The target is a DUF1830 domain-containing protein from Mastigocoleus, possibly a single domain of it.

Target sequence: MTQKFQAGQIVYLQEGDTRLYAEVIQVVASRQLCWVRPLFLEVKSGDEEPQITGLQEAFDLLWSISLFYPALDVEVINSICQISQEGSKSEMTPSICKQKLNEFIHRVWQSQKNANLSDEK

Starting antibody Fv, numbered sequentially along each chain: VH: QVQLQESGPGLVKPSETLSLTCAVSGYSISSGYIWGWIRQPPGKGLEWIGSIYDNGRTYYNPSLKSRVTISVDTSKNQFSLKLSSVTAADTAVYYCAGGESLETMSSNWGQGTLVTVSS VL: QSVLTQPPSVSAAPGQKVTISCSGSSSIPGILFVSWYQQLPGTAPKLLIYDDNKRPSGIPDRFSGSKSGTSATLGITGLQTGDEADYYCGTWDSFLQMVFGGGTKLEIK

Predicted structure:
Amino acid sequence: MTQKFQAGQIVYLQEGDTRLYAEVIQVVASRQLCWVRPLFLEVKSGDEEPQITGLQEAFDLLWSISLFYPALDVEVINSICQISQEGSKSEMTPSICKQKLNEFIHRVWQSQKNANLSDEK
Amino acid sequence: QVQLQESGPGLVKPSETLSLTCAVSGYSISSGYIWGWIRQPPGKGLEWIGSIYDNGRTYYNPSLKSRVTISVDTSKNQFSLKLSSVTAADTAVYYCAGGESLETMSSNWGQGTLVTVSS
Amino acid sequence: QSVLTQPPSVSAAPGQKVTISCSGSSSIPGILFVSWYQQLPGTAPKLLIYDDNKRPSGIPDRFSGSKSGTSATLGITGLQTGDEADYYCGTWDSFLQMVFGGGTKLEIK
């Protein structure tokens, strides 16, 4: 059973308590890469209400397809609704959104480096 | 074979908008290519300006993105560059380029057109 | 923003081999699809190598490419005087930005 994504599909990438939800733009099969457009970050810590950060105008990402999982429709719909209701008073600028995304990407990269070491035997 | 040809004014005044068109022949512009603009200041290296995918999505060099617009006219099989608020630093040879996919990055180039920003 | 570093120049005699390096940053995913371009004086760049190591039709096999980690190399064997040109590496990075190296001038002496 091989994981396949299609353009327009919503996927997520998780590191720790944080998920990046994104839309698939294109799969680059020859390199097993997935071109995605970030939608929002979700931080869920314990039993607390998740914190959602919309990523409007954030940059696209081209990364390993193996890092992504399909999103449930209910996860995406609820978060999109929260972003729409909160966006009119948001203090987030495009540069702050890019910074938050960069910080997450760096953590994922560090986590992948550790996972690759544990896969060597 | 795919051919690209730049056209537009060779001289642009400071603070105005540089506007170039790339005519594409031998290939339909809407058939999945990535189209882009690259520039080269005289005696210097190549600098990517931006690219547009066949569905209209655009990606710009962050250092230029506030001044750049790239668009497609499928009826004319052309794509275009607009660079606003130009200065002498924008004097360069401008190339249009295209590739079938990310893997074939800029496989086809136009011949280039010099644009000088001067009073 | 990603940076690709190339030596400013290299030189070699006709018939010899030369390599041109292209080094990216290791701090964030830097080079994914390396291409190499030849630019003869007064002309547009021409694709020599794409997808790290593939040659387009019409490019002789004395041109080769390789990539290891964040570094890439263009190899040219059997050097001819017509190979005297500027050579650029280019890539898409993980942020969908196209980045070029600063270019390397190849002199044939």
């Amino acid at each position: 059973m091989t994981q396949k994504f299609q353009a327009g599909q919503i996927v997520y990438l998780q590191e720790g308590d944080t998920r990046l939800y994104a839309e698939v733009i294109q799969v680059v099969a020859s390199r097993q890469l997935c071109w995605v457009r970030p939608l929002f970050l979700e931080v869920k810590s314990g039993d607390e209400e998740p914190q959602i950060t919309g990523l409007q105008e954030a940059f696209d990402l081209l990364w390993s397809i193996s890092l992504f999982y399909p999103a449930l429709d209910v996860e995406v719909i609820n978060s999109i609704c929260q972003i729409s209701q909160e966006g009119s008073k948001s203090e987030m600028t495009p540069s702050i959104c890019k910074q938050k995304l960069n910080e997450f990407i760096h953590r994922v990269w560090q986590s992948q480096k550790n996972a690759n070491l544990s896969d060597e035997k | 074979q795919v051919q690209l040809q730049e056209s537009g004014p060779g001289l642009v005044k400071p603070s105005e908008t540089l506007s170039l068109t790339c005519a594409v022949s031998g290939y339909s512009i809407s058939s999945g290519y990535i189209w882009g603009w690259i520039r080269q200041p005289p005696g210097k290296g190549l600098e990517w300006i931006g690219s547009i995918y066949d569905n209209g999505r655009t990606y710009y060099n962050p250092s230029l993105k506030s001044r750049v617009t790239i668009s497609v006219d499928t009826s004319k099989n052309q794509f275009s560059l607009k660079l606003s608020s130009v200065t002498a630093a924008d004097t360069a040879v401008y190339y249009c380029a295209g590739g079938e996919s990310l893997e074939t990055m800029s496989s086809n180039w136009g011949q280039g057109t010099l644009v000088t920003v001067s009073s | 923003q990603s940076v690709l570093t190339q030596p400013p120049s290299v030189s070699a005699a006709p018939g010899q081999k030369v390599t041109i390096s292209c080094s990216g940053s290791s701090s964030i995913p830097g080079i994914l699809f390396v291409s190499w371009y030849q630019q003869l004086p007064g002309t547009a760049p021409k694709l020599l190598i794409y997808d790290d190591n593939k040659r387009p039709s019409g490019i002789p096999d004395r041109f080769s490419g390789s990539k290891s980690g964040t570094s890439a190399t263009l190899g040219i064997t059997g050097l001819q005087t017509g190979d005297e040109a500027d050579y650029y590496c280019g890539t898409w990075d993980s942020f969908l930005q196209m980045v070029f190296g600063g270019g390397t001038k190849l002199e044939i002496k």

Every structure and outcome here reflects how a prediction model saw the interface, and none was measured at the bench.

## Variant 1: light-chain D52G

Light-chain D52G, in CDR-L2, sharply reduced predicted binding. Asp52 had formed a salt bridge with target Arg31, whereas glycine kept no steady contact. The lost charge pair may have contributed, but glycine could also have loosened the loop. The starting design remained the incumbent.

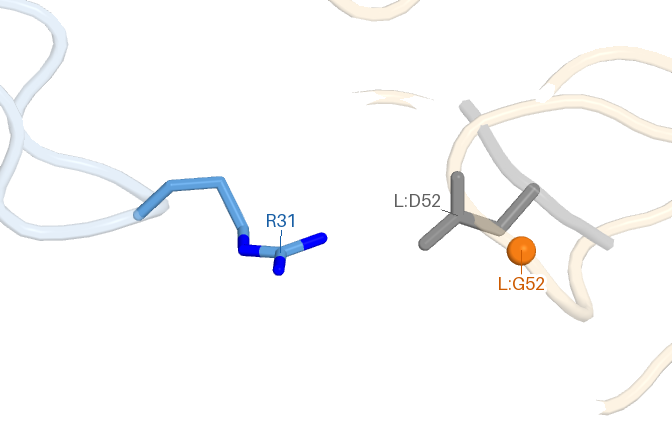
Light-chain D52G near target Arg31, with the old side chain gray, the new one orange and target residues blue. Dashes in these pictures mark polar contacts in a single prediction; the text counts only contacts that most of the models share.

## Variant 2: light-chain L32V

With light-chain L32V, in CDR-L1, predicted binding was unchanged. Leu32 had rested against target Leu62 and made a backbone hydrogen bond to target Arg31. Valine lost that bond but touched both Leu33 and Leu62 of the target, while two contacts elsewhere disappeared. The changes apparently balanced, and the substitution was not kept.

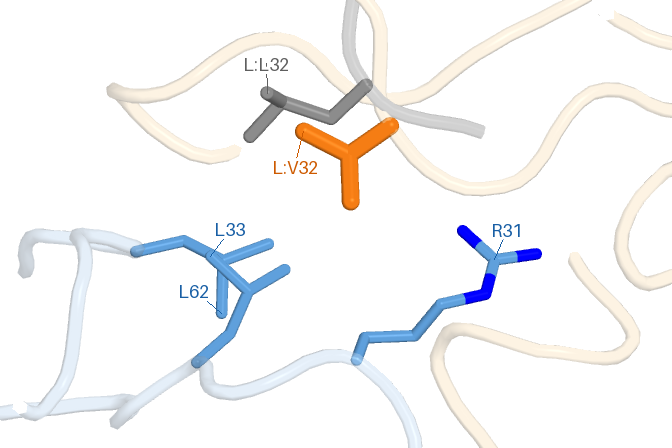
Light-chain L32V with target Arg31, Leu33 and Leu62.

## Variant 3: light-chain S94F

Light-chain S94F, in CDR-L3, left computed binding level. Phenylalanine preserved the backbone-to-backbone hydrogen bond with target Leu62, gave up serine's additional bond to that backbone, and reached target Trp63 and Trp109. Neighboring Phe95 gained contacts, but heavy-chain Leu102 and Glu103 and light-chain Leu96 lost some, perhaps cancelling the benefit. The incumbent stood.

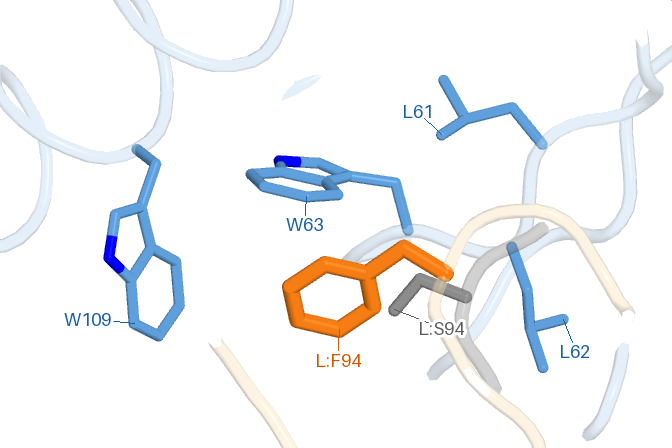
Light-chain S94F beside target Leu62, Trp63 and Trp109.

## Variant 4: light-chain F33L and L96V

Together, light-chain F33L in CDR-L1 and L96V in CDR-L3 improved predicted binding. The new leucine retained phenylalanine's contacts with target Val28, Arg31, Leu33 and Leu62. Valine still met target Trp35, Asp60 and Leu61, though no longer Leu62. Heavy-chain Leu102 and Glu103 gained hydrogen bonds to target Gln26, while light-chain Leu32 lost its bond to target Arg31.

Smaller hydrophobic side chains may have let the antibody settle more comfortably, but neither substitution could be credited alone. This variant became the incumbent.

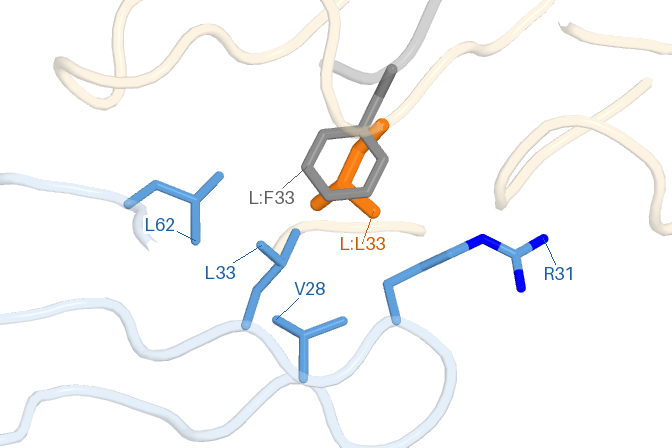
Light-chain F33L among target Val28, Arg31, Leu33 and Leu62.

## Variant 5: light-chain D93Y

Computed binding went down steeply with light-chain D93Y, in CDR-L3. Asp93 had only grazed target Leu62, yet with tyrosine the model could not place the antibody reliably. So slight a contact did not explain the loss; the aspartate may instead have supported the loop's shape. The variant was dropped.

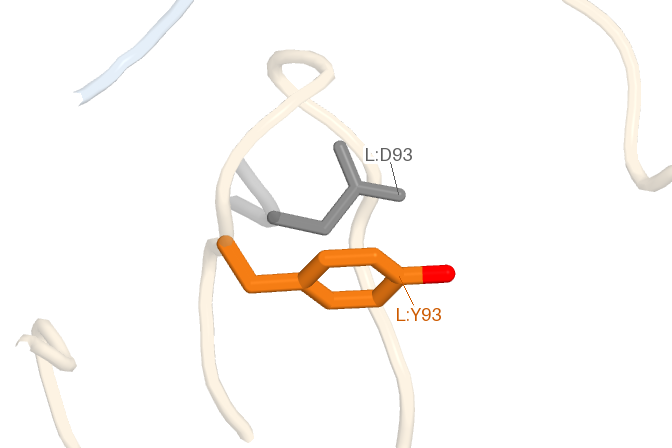
Light-chain D93Y, with no target residue close enough to be drawn.

## Variant 6: light-chain L33V and D93G

Combining light-chain L33V and D93G greatly reduced predicted binding, and no dependable pose emerged. Valine might have been too short to span target Val28, Arg31, Leu33 and Leu62 as leucine had, or removing Asp93 might again have unsettled CDR-L3. The two effects could not be separated, and neither substitution was retained.

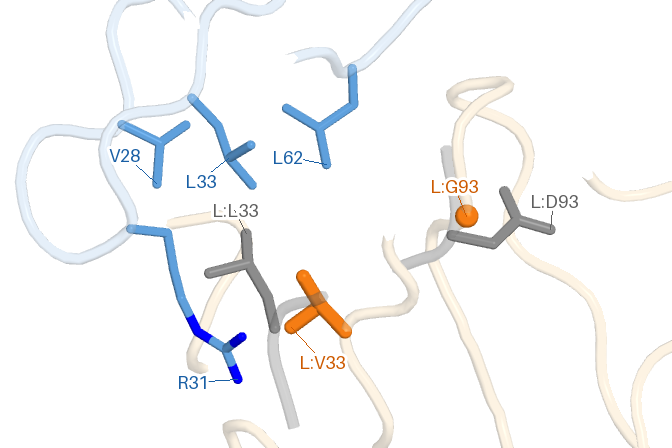
Light-chain L33V and D93G with target Val28, Arg31, Leu33 and Leu62.

## Variant 7: light-chain I28Q and L32T

The CDR-L1 pair of light-chain I28Q and L32T made no real difference to predicted binding. Ile28 had leaned on target Trp109, but glutamine found no lasting partner. Threonine exchanged leucine's contact with target Leu62 for one with target Leu33. Neither original contact seemed indispensable, and the incumbent was retained.

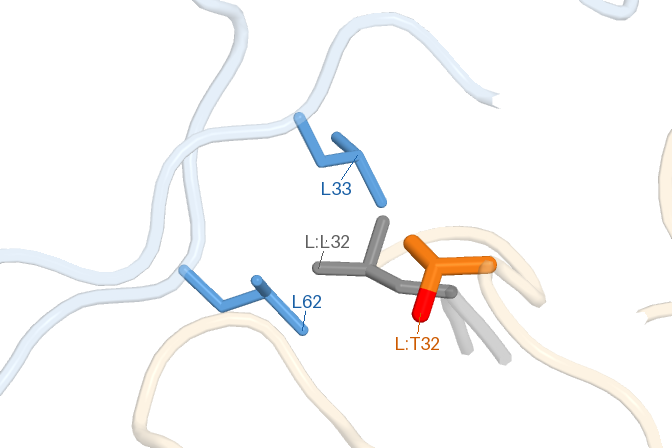
Light-chain L32T near target Leu33 and Leu62.

## Variant 8: light-chain L33R

Light-chain L33R sent computed binding far down, leaving the complex without a trustworthy arrangement. The leucine had sat among target Val28, Leu33 and Leu62, beside target Arg31. Arginine would have brought a positive charge into largely nonpolar surroundings and near another positive charge, a plausible double penalty. Leucine stayed.

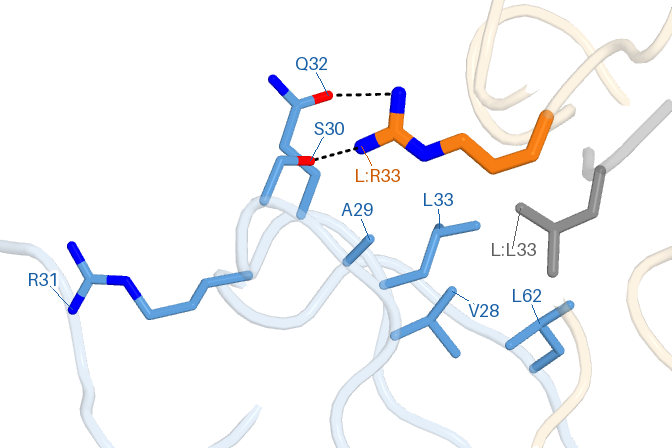
Light-chain L33R with the surrounding target residues, including Val28, Arg31, Leu33 and Leu62.

## Variant 9: light-chain L32I

Predicted binding held steady with light-chain L32I. Isoleucine kept leucine's contact with target Leu62 and added target Leu33, much as valine had. Touching more of this hydrophobic patch brought no evident advantage, so the substitution was set aside.

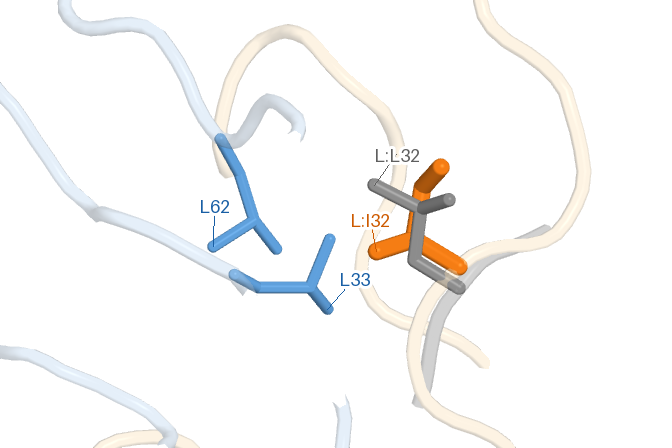
Light-chain L32I against target Leu33 and Leu62.

## Variant 10: heavy-chain S101E and light-chain D52P

Heavy-chain S101E in CDR-H3, paired with light-chain D52P, left predicted binding unchanged. Glutamate, like serine, only brushed target Gln26. Proline lost the salt bridge to target Arg31 and scarcely reached it. New hydrogen bonds ran from heavy-chain Tyr59 and Glu100 and light-chain Leu32 to target Arg37, Gln26 and Arg31, respectively, while heavy-chain Glu103 lost its own.

The salt bridge was thus dispensable in this setting. The new bonds may have compensated, or glycine's flexibility may have been the larger problem in variant 1. The incumbent did not change.

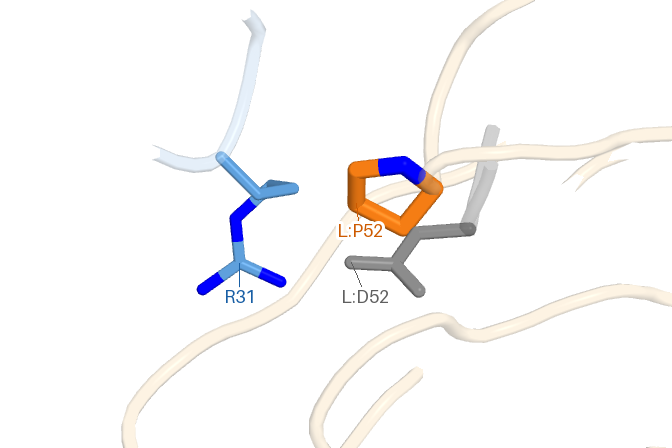
Light-chain D52P beside target Arg31.

## Variant 11: light-chain I28M

After light-chain I28M, computed binding was about the same. Methionine contacted target Ile105 where isoleucine had contacted target Trp109, one turn along the same helix. One nonpolar contact appeared to stand in for another, and isoleucine was kept.

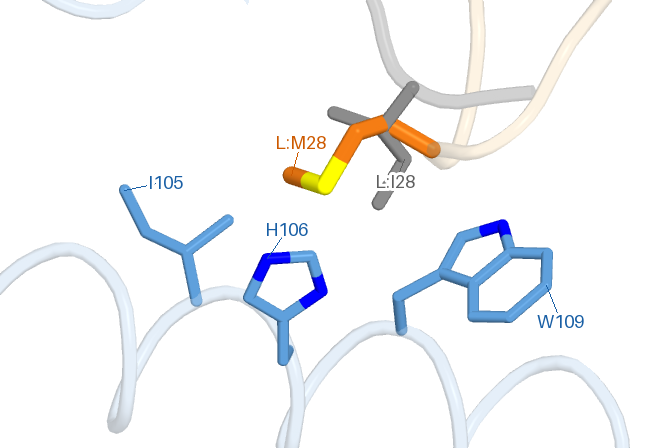
Light-chain I28M alongside target Ile105, His106 and Trp109.

## Variant 12: heavy-chain Y59N

Computed binding went up with heavy-chain Y59N, in CDR-H2. Tyrosine had lain against target Trp35 and Asp60, whereas the smaller asparagine hardly met either. The contacts did not explain the gain, although removing a bulky ring might have eased crowding or left the charged target Asp60 better solvated. This variant became the incumbent.

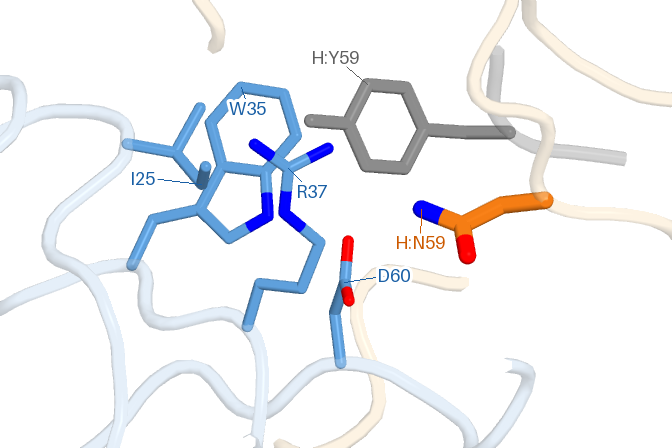
Heavy-chain Y59N near target Ile25, Trp35, Arg37 and Asp60.

## Variant 13: heavy-chain S101E and L102Q

Heavy-chain S101E and L102Q, adjacent in CDR-H3, reduced predicted binding by a wide margin. Glu101 made no stable contact. Gln102 preserved the backbone hydrogen bond to target Gln26 but lost leucine's packing against target Trp35 and Leu62. Heavy-chain Tyr53 and Glu103 also lost hydrogen bonds, and light-chain Lys67 approached the like-charged target Arg31.

Because S101E had been tolerated in another pairing, the polar replacement of Leu102 was the likelier cause, though it was not isolated. Both substitutions were discarded.

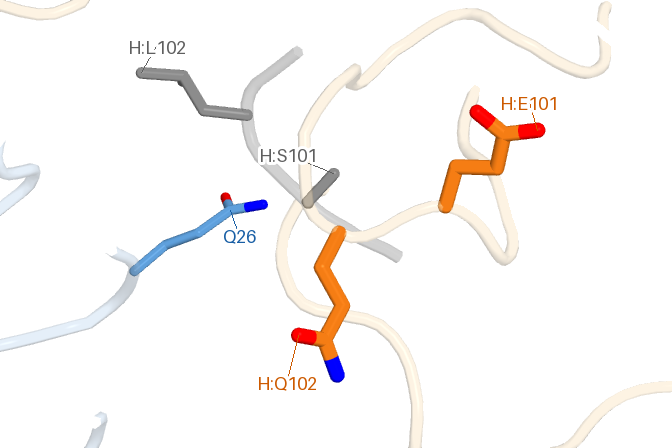
Heavy-chain L102Q and S101E near target Gln26, with the old binder laid onto the new pose.

## Variant 14: light-chain L32Y

Light-chain L32Y produced no appreciable change in predicted binding. Tyrosine added target Leu33 to the existing contact with target Leu62, while light-chain Ile28 and Phe95 lost touch with target Trp109 and Ile105, respectively. The position seemed to accept varied sizes without rewarding any. The incumbent stayed.

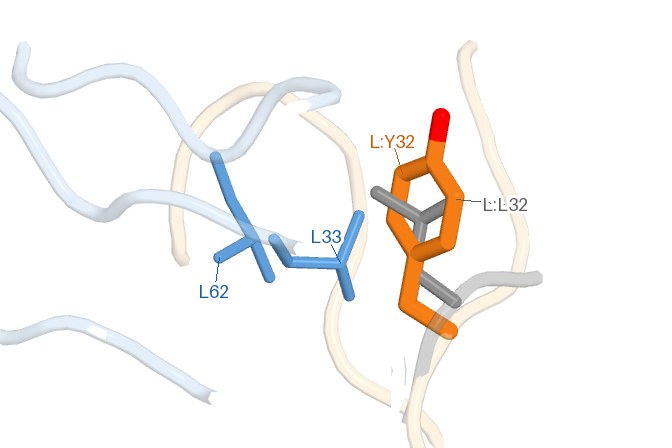
Light-chain L32Y next to target Leu33 and Leu62.

## Variant 15: light-chain S94L

Predicted binding improved with light-chain S94L. Leucine maintained serine's backbone-to-backbone hydrogen bond with target Leu62 and added packing against target Trp63 and Trp109. Heavy-chain Glu103 regained contact with target Val28, while light-chain Asp51 lost its salt bridge to target Arg31.

Phenylalanine had reached the same tryptophans without benefit. Leucine may have covered them with less disturbance to the rest of the interface, although the two were tried in different backgrounds. This variant became the incumbent.

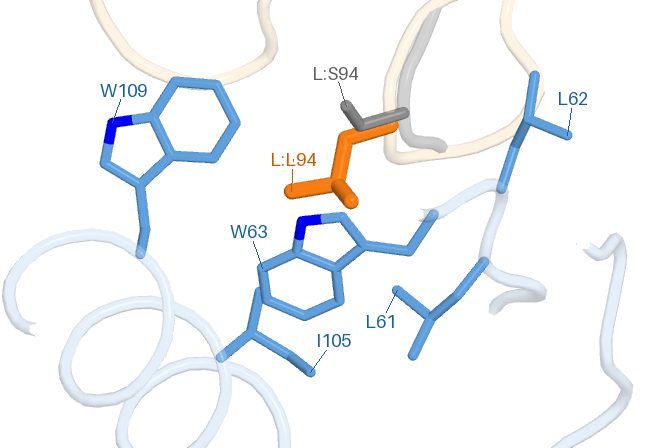
Light-chain S94L with target Leu62, Trp63, Ile105 and Trp109.

## Variant 16: light-chain I28N

With light-chain I28N, computed binding went down. Isoleucine had been nestled against target His106 and Trp109; asparagine only skimmed the tryptophan. Light-chain Pro29 picked up that contact, but light-chain Leu94 lost it, and Phe95 lost target Ile105. Since glutamine had been tolerated earlier alongside L32T, polarity alone was an incomplete explanation. Ile28 may have mattered more once Leu94 shared the tryptophan, and it was retained.

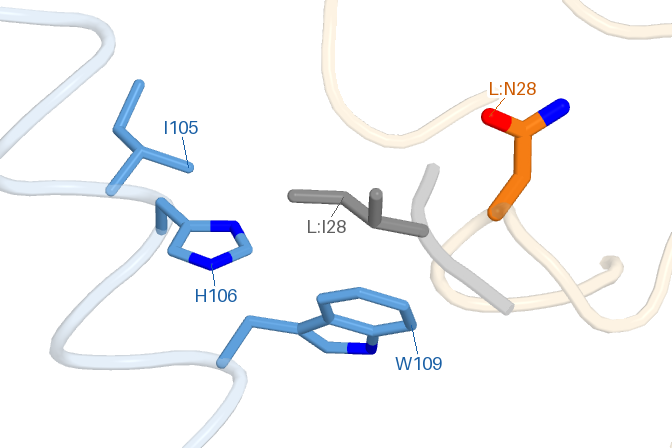
Light-chain I28N facing target Ile105, His106 and Trp109.

## Variant 17: heavy-chain L102I

Heavy-chain L102I left predicted binding essentially unchanged. Isoleucine kept the backbone hydrogen bond to target Gln26 and the contact with target Trp35, and packed against Gln26 in place of target Leu62. Set beside the glutamine variant, this suggested that nonpolar cover of Trp35 mattered more than reaching Leu62. The substitution was not adopted.

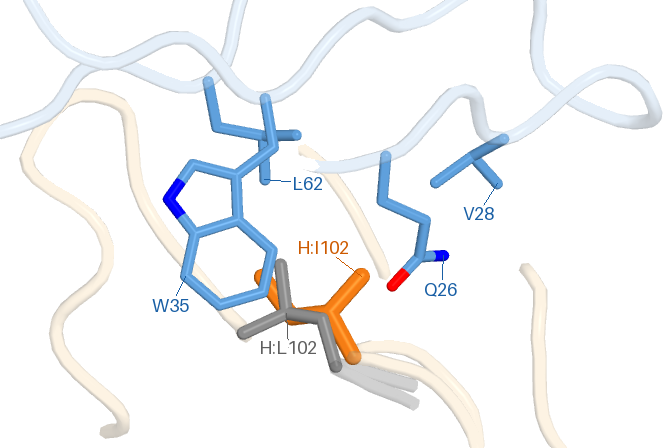
Heavy-chain L102I among target Gln26, Val28, Trp35 and Leu62.

## The resulting design

The best design overall was variant 15, carrying heavy-chain Y59N and light-chain F33L, S94L and L96V. Its predicted binding was greatly improved over the start, and its interface was modelled with confidence.

Final sequence: VH: QVQLQESGPGLVKPSETLSLTCAVSGYSISSGYIWGWIRQPPGKGLEWIGSIYDNGRTNYNPSLKSRVTISVDTSKNQFSLKLSSVTAADTAVYYCAGGESLETMSSNWGQGTLVTVSS VL: QSVLTQPPSVSAAPGQKVTISCSGSSSIPGILLVSWYQQLPGTAPKLLIYDDNKRPSGIPDRFSGSKSGTSATLGITGLQTGDEADYYCGTWDLFVQMVFGGGTKLEIK

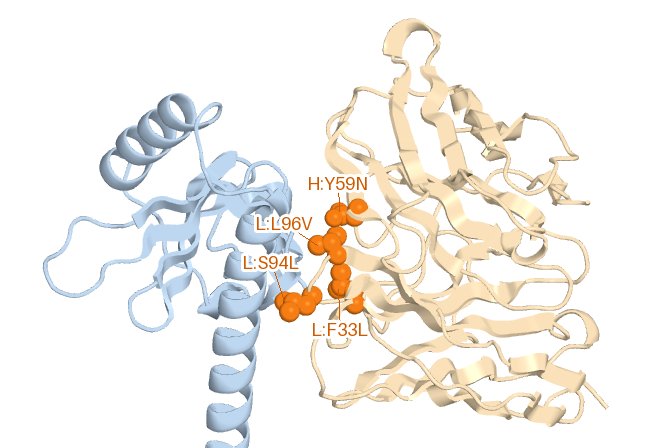
The whole final complex, with the target pale blue, the binder pale orange and side chains that differ from the start as orange spheres.

The predictions favored medium-sized aliphatic side chains on the target's hydrophobic strand surface: light-chain Leu33 at target Val28, Leu33 and Leu62, light-chain Val96 at target Trp35 and Leu61, and leucine or isoleucine at heavy-chain 102 against target Trp35. Light-chain Leu94 joined a backbone bond to target Leu62 with cover of target Trp63 and Trp109, flanked on the target helix by light-chain Ile28 and the untested Phe95.

Around this core, the favored design had hydrogen bonds from CDR-H3 to target Gln26, light-chain Asp52 opposite target Arg31, and the small, polar asparagine at heavy-chain 59. Light-chain 32 was permissive. The predictions argued against arginine at light-chain 33, glycine at light-chain 52, asparagine at light-chain 28, replacing light-chain Asp93 and, less certainly, glutamine at heavy-chain 102. Overall, they favored well-fitted nonpolar side chains over extra bulk or additional contacts alone.